Side chains at the interface of a minibinder and a MazF toxin

Our target is a MazF family toxin, part of a toxin-antitoxin system from Bacilli. The site we are looking at spans helices, strands and loops, and includes the end of the chain.

Target sequence: MAYQPRQKDIVWINFNPSKGHEIQKRRPALIVSSDDYNHATHFVIVCPITNTKRKLKTHLRLKGYQTTGQVMTQQMYSLDVTEAGGREIQYIERMSKKDFHLIKQLIQYNFDF

Starting binder, a helical design of 80 residues: GEKEVRKQARKAVKLAAKLIRKRPKVAKDPHMVQYGGQIVLQEYYKKNPMGTPEELKLFVRLFLKGFEKAAKEILKEANQ

Predicted starting complex, target first:
Amino acid sequence: MAYQPRQKDIVWINFNPSKGHEIQKRRPALIVSSDDYNHATHFVIVCPITNTKRKLKTHLRLKGYQTTGQVMTQQMYSLDVTEAGGREIQYIERMSKKDFHLIKQLIQYNFDF
Amino acid sequence: GEKEVRKQARKAVKLAAKLIRKRPKVAKDPHMVQYGGQIVLQEYYKKNPMGTPEELKLFVRLFLKGFEKAAKEILKEANQ
Repeated sequence: MAYQPRQKDIVWINFNPSKGHEIQKRRPALIVSSDDYNHATHFVIVCPITNTKRKLKTHLRLKGYQTTGQVMTQQMYSLDVTEAGGREIQYIERMSKKDFHLIKQLIQYNFDF
Repeated sequence: GEKEVRKQARKAVKLAAKLIRKRPKVAKDPHMVQYGGQIVLQEYYKKNPMGTPEELKLFVRLFLKGFEKAAKEILKEANQ
């Protein structure tokens, strides 16, 4: 049964599918879009996770997870996860409810809309 | 219907472009422009719900395509 992406899931996903001859490289990312949105549109909205050591106020460091790194809440991408979209998405683990609330707060602080 | 969804997508792209252009530090940074577009996309459809999942999917596709063009224009203007 195919994986159904959910909010708070940390996943492997390729950001640049079908970009010529190079091997498609997967990067960890956090799904921030709602379950209803993901199901209805077959898109996910993600924040990338990076291994940089730089401490930025807009990053959330992952502690106690299989995935290492920091969630970059100041970057956000809509990715088509249908087979036609050419992206492979693979579940790794799920972020705790507590940590995800911090993610939402950081996202809200990053832009004054 | 499809005609209304296309109209909503155009309005959302114009709104995103307007808001980003008002913020020069955002408009100069490709990552911040992309981020702003995603935020407006989410806020817009929450306030202007589509009637069906198919309409939401069409709206998202149209927004992303239209915003890609707008983002290129914004970055060109801000970095000239």

One part of the target's site offers Tyr37, Ala40, Thr41 and Phe43. Another runs from Gln74 to Ser78, and the tail presents Phe111, Asp112 and Phe113. All the structures and binding effects we discuss are computed, and none is measured at the bench. Each trial edits the binder that is the running best, initially the starting design.

1. We begin with Q34K, in helix 3, and predicted binding is reduced. Gln34 rests against the target's Tyr77, whereas the lysine variant cannot be placed reliably. A positive charge may suit this spot less well than a neutral amide.

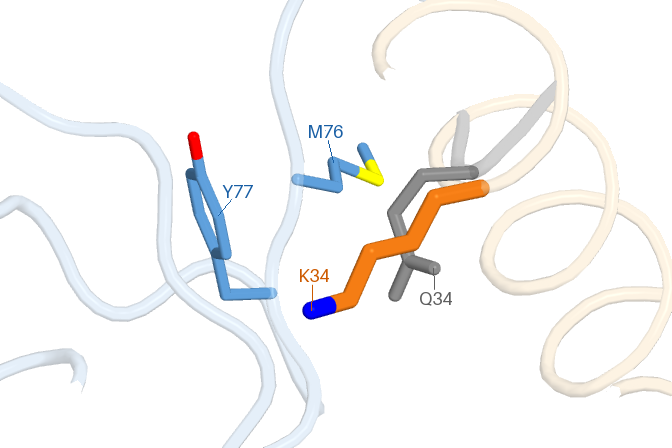
Q34K beside target Met76 and Tyr77, with the old side chain gray, the new one orange and target residues blue. Each close-up shows one of several predicted models, with close polar atoms joined by dashes; the text counts only contacts that most of the models share.

2. With K57Q, in helix 4, predicted binding is essentially unchanged. Lys57 touches target Thr41 and hydrogen bonds to target His42. Glutamine keeps the first contact and bonds to the Thr41 backbone instead, apparently an even trade. We keep lysine.

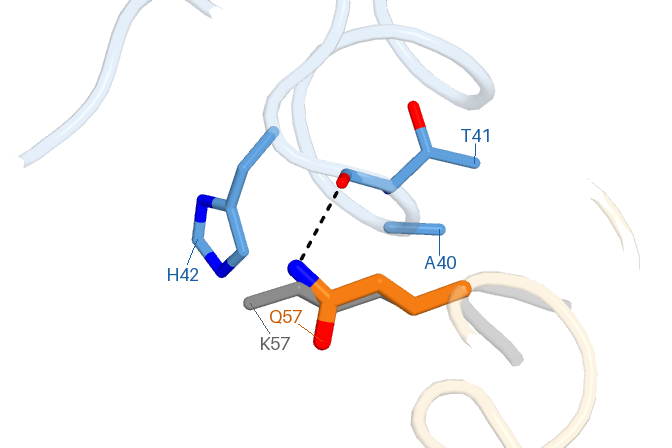
K57Q with target Ala40, Thr41 and His42.

3. Y35H, in helix 3, is computed to be unfavorable. Tyr35 lies against the target's Gln74, Gln75, Met76, Asn110 and Phe111, and hydrogen bonds to its Ile107 backbone. Histidine yields no dependable complex, perhaps because its polar ring fits these partly greasy surroundings poorly.

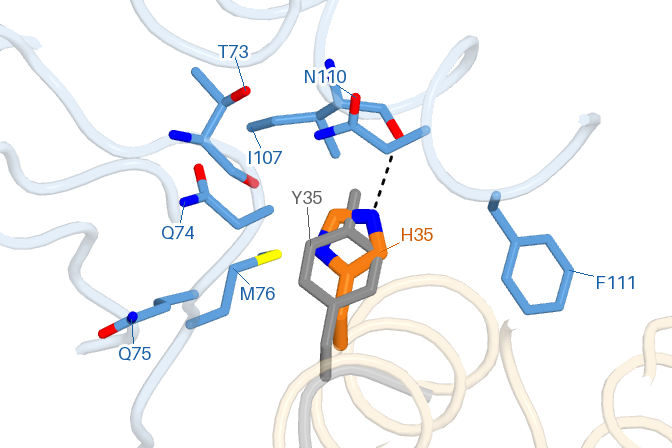
Y35H among target Gln74, Gln75, Met76, Ile107, Asn110 and Phe111.

4. Next come I39E and L41V, both in helix 3, and predicted binding is greatly reduced. Ile39 contacts target Met76 and Phe113, while Leu41 only grazes target Tyr37 and Ser78. The variant's placement is uncertain. Burying a charge against hydrophobic residues is a likely cost, though we cannot separate the edits.

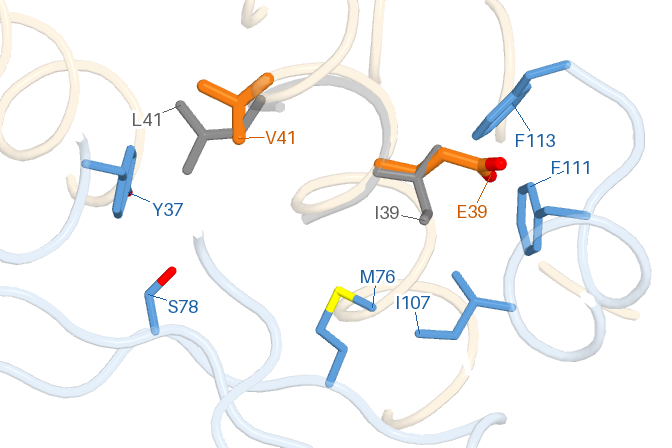
I39E and L41V laid onto the earlier design's pose, with target Tyr37, Met76, Ser78 and Phe113.

5. Y45W, further along helix 3, is inferior by the score. Tyr45 meets the target's Tyr37, and with tryptophan no trustworthy arrangement emerges. The double ring may be the wrong shape for that contact.

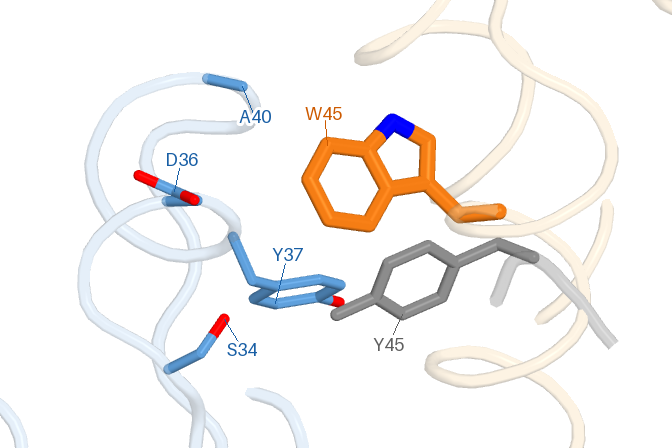
Y45W near target Ser34, Asp36, Tyr37 and Ala40.

6. Pairing M32W with Q38Y in helix 3 is computed to be unfavorable. Met32 hardly reaches target Asn110, but Gln38 touches target Met76 and Ser78 and hydrogen bonds to the serine. The variant has no clear docking position. Crowding or loss of that bond could be responsible, and neither edit can be blamed alone.

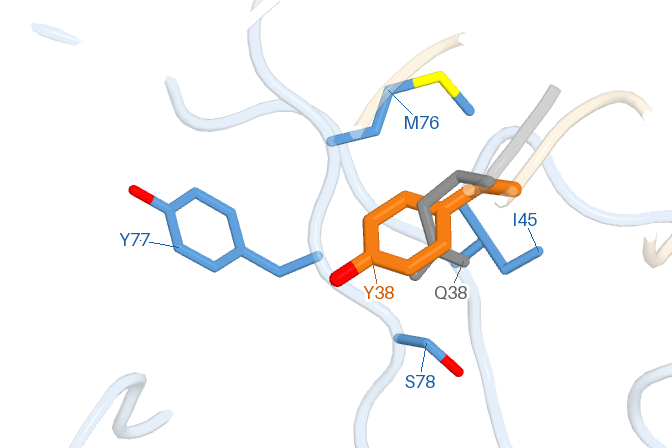
Q38Y with target Ile45, Met76, Tyr77 and Ser78.

7. With Y45A, predicted binding is reduced. Alanine removes the ring that meets target Tyr37, and the modelled complex becomes unreliable. Taken with the tryptophan result, this suggests that binder position 45 prefers a single aromatic ring.

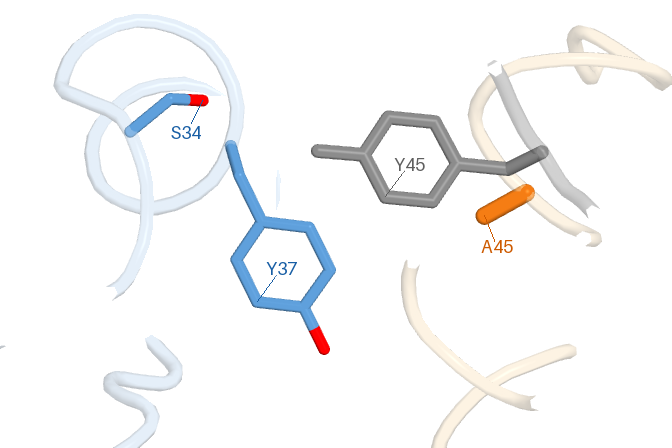
Y45A beside target Ser34 and Tyr37.

8. L56A, in helix 4, is far superior by the score. Both leucine and alanine touch target Thr41, so we look to the neighbors. The binder's Tyr45 now reaches target Ala40 and Thr41, and its Gln38 exchanges packing against target Ser78 for a bond to that residue's backbone. Binder Lys57 and Val60 lose contact with target Thr41 and Tyr37, respectively. The smaller side chain plausibly lets the helices settle into a better fit. We carry L56A forward.

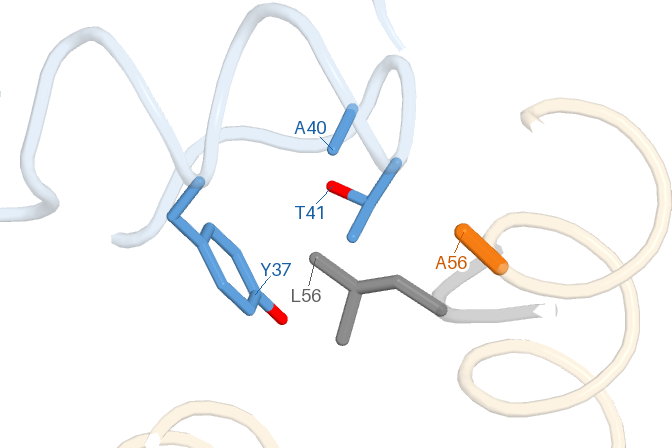
L56A with target Tyr37, Ala40 and Thr41.

9. Against this new running best, Y35H with I39W is computed to be unfavorable. His35 replaces tyrosine's bond to the target's Ile107 backbone with bonds to its Thr73 and Gln74 backbones. Trp39 retains target Phe113 and reaches Ile107 and Gln108, but gives up isoleucine's contact with target Met76. These contacts do not readily explain the result, although Y35H also fares poorly alone in trial 3.

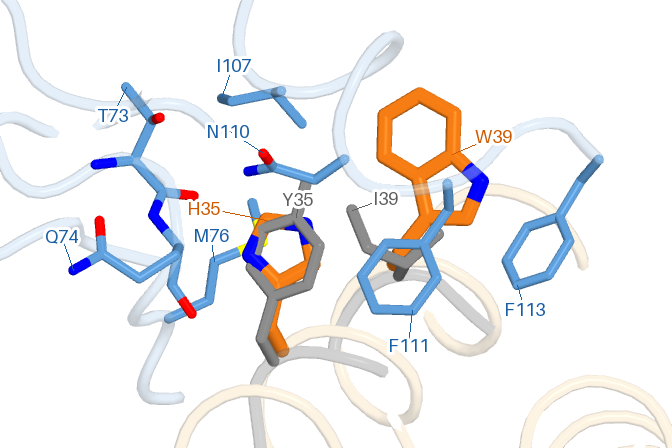
Y35H and I39W among target Thr73, Gln74, Met76, Ile107 and Phe113.

10. When K47I in helix 3 joins V60Y in helix 4, predicted binding is sharply reduced. Lys47 has no lasting contact with the target, while Val60 sits against target Thr41 and Phe43. The variant finds no convincing placement. We might suspect that tyrosine is too bulky here, but the pair leaves that unproven.

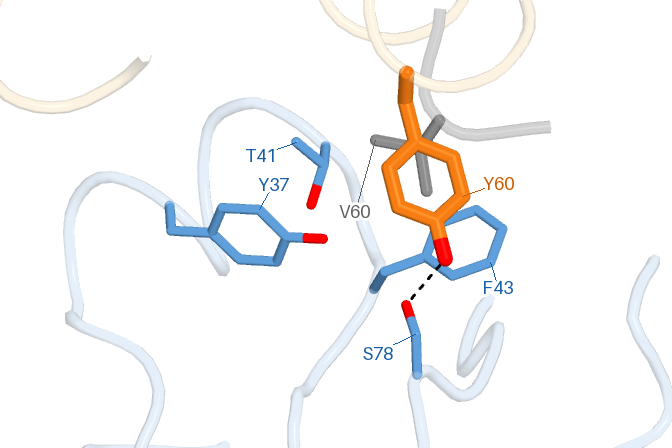
V60Y near target Tyr37, Thr41, Phe43 and Ser78.

11. With Q42H and Y45F, both in helix 3, predicted binding is greatly improved. Gln42 touches target Ile45. His42 keeps that contact, adds target Ser33 and Tyr37, and hydrogen bonds to the target's Ser34 backbone. Phe45 covers target Tyr37, Ala40 and Thr41 as tyrosine does, suggesting the hydroxyl is dispensable, and binder Gln38 also gains target Ile45. Histidine's wider contacts offer a tempting explanation, but the credit belongs to the pair, and both enter the running best.

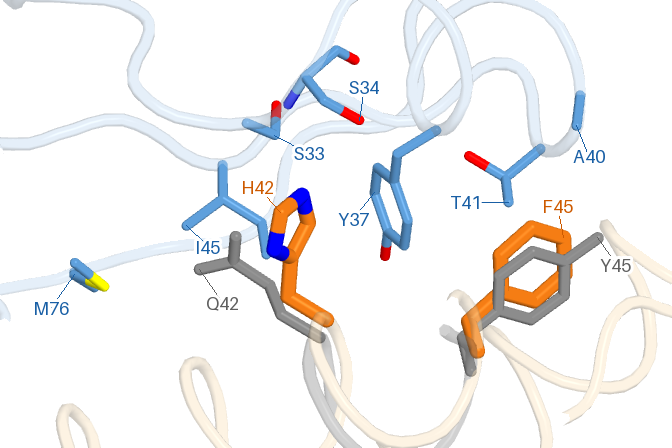
Q42H and Y45F with target Ser33, Ser34, Tyr37, Ala40, Thr41 and Ile45.

12. H31Y, early in helix 3, leaves predicted binding about unchanged. Either ring leans on target Gln75, although binder Gln34 loses touch with target Tyr77 in the variant. The position seems to tolerate both, and histidine stays.

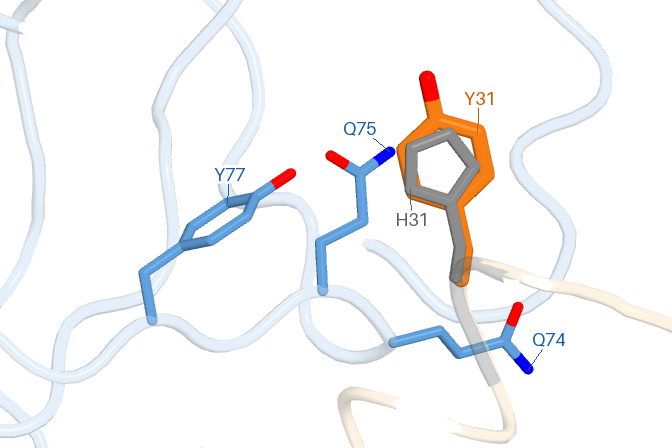
H31Y beside target Gln74, Gln75 and Tyr77.

13. R61K, in helix 4, is roughly equal by the score. Lysine preserves arginine's contact with target Phe43 but lacks its salt bridge to target Asp80, so that bridge may contribute little. The running best retains arginine.

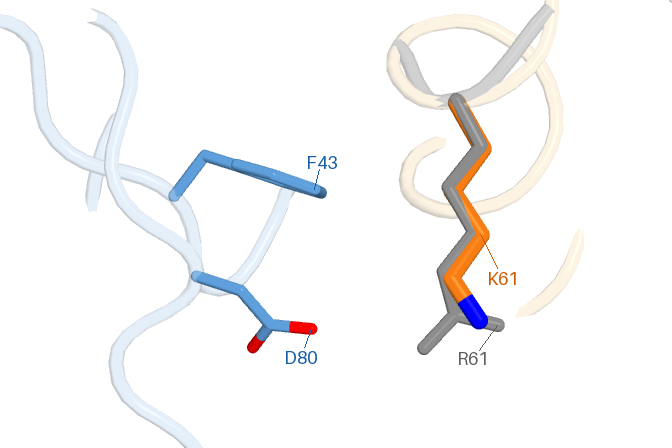
R61K with target Phe43 and Asp80.

14. R23F, in the loop after helix 1, is inferior by the score. Arg23 hydrogen bonds to the target's Asp112 backbone and lies against its Phe113. Phenylalanine keeps only the packing, which suggests that the polar interaction matters.

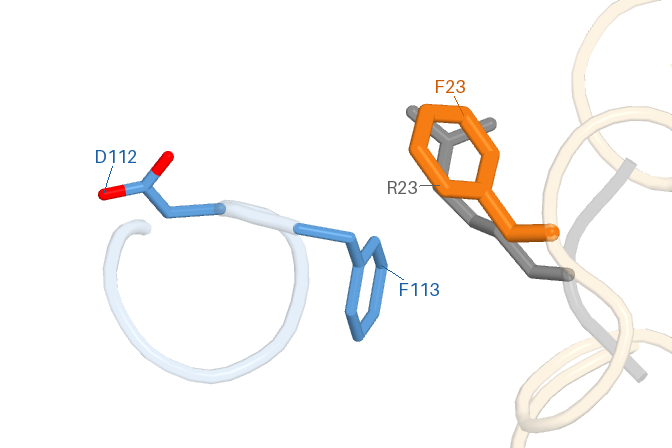
R23F beside target Asp112 and Phe113.

15. At the same position, R23M is computed to be unfavorable. Methionine holds neither of arginine's contacts and forms no stable substitute. Both replacements remove a positively charged hydrogen bond donor, which probably suits the target's acidic chain end.

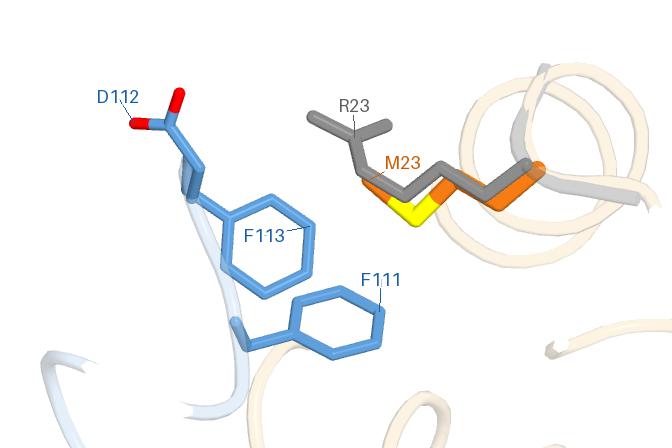
R23M near target Phe111, Asp112 and Phe113.

16. With Y35A, in helix 3, predicted binding is improved. Alanine gives up the bond to the target's Ile107 backbone and contacts with its Gln74 and Asn110, while touching its Gln75, Met76 and Phe111. Binder Met32 now reaches target Asn110, binder Ile39 reaches target Ile107, and binder His42 adds a bond to target Ser34. Meanwhile, binder Arg23, Gln34 and Leu64 lose packing against target Phe113, Tyr77 and Phe43, respectively. A small nonpolar group may let its neighbors close in where neither tyrosine nor histidine does. We keep this edit.

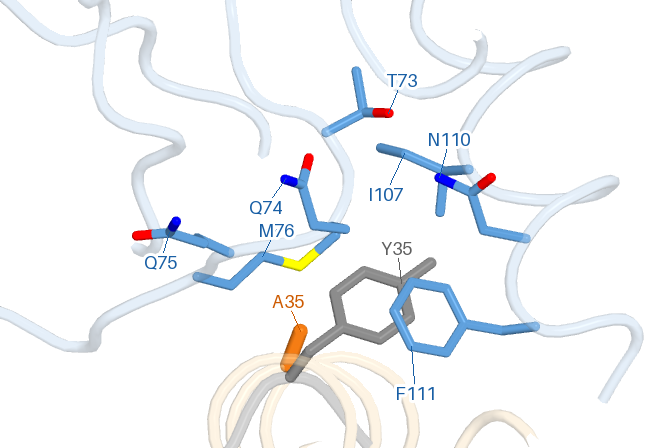
Y35A among target Gln74, Gln75, Met76, Ile107, Asn110 and Phe111.

The best design in our series thus combines Y35A, Q42H, Y45F and L56A. It is far superior to the start by the score, and its interface is predicted with confidence.

Final sequence: GEKEVRKQARKAVKLAAKLIRKRPKVAKDPHMVQAGGQIVLHEYFKKNPMGTPEEAKLFVRLFLKGFEKAAKEILKEANQ

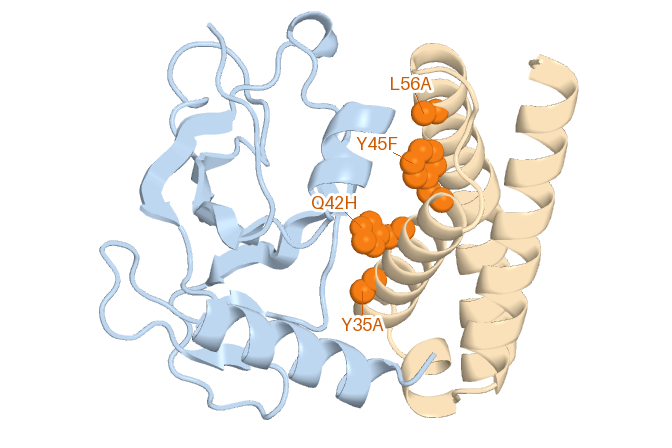
The whole final complex, with the target pale blue, the binder pale orange and side chains that differ from the start as orange spheres.

So what does this target want? The predictions favor an interface carried by the binder's helix 3. Hydrophobic Ile39 faces target Met76, Ile107, Phe111 and Phe113, while binder Gln38 and His42 hydrogen bonds go to target Ser78 and Ser34, respectively. A single aromatic ring at binder position 45 covers target Tyr37, Ala40 and Thr41. The predictions also favor small alanines at binder positions 35 and 56, and arginine at 23 beside target Asp112. Binder positions 31, 57 and 61 accept the substitutions we have seen.

In the binder, the predictions argue against lysine at 34, histidine at 35, alanine or tryptophan at 45, and hydrophobic replacements at 23. With less certainty, because these edits come in pairs, they also discourage a negative charge at 39 and bulky aromatics at 32, 38, 39 and 60.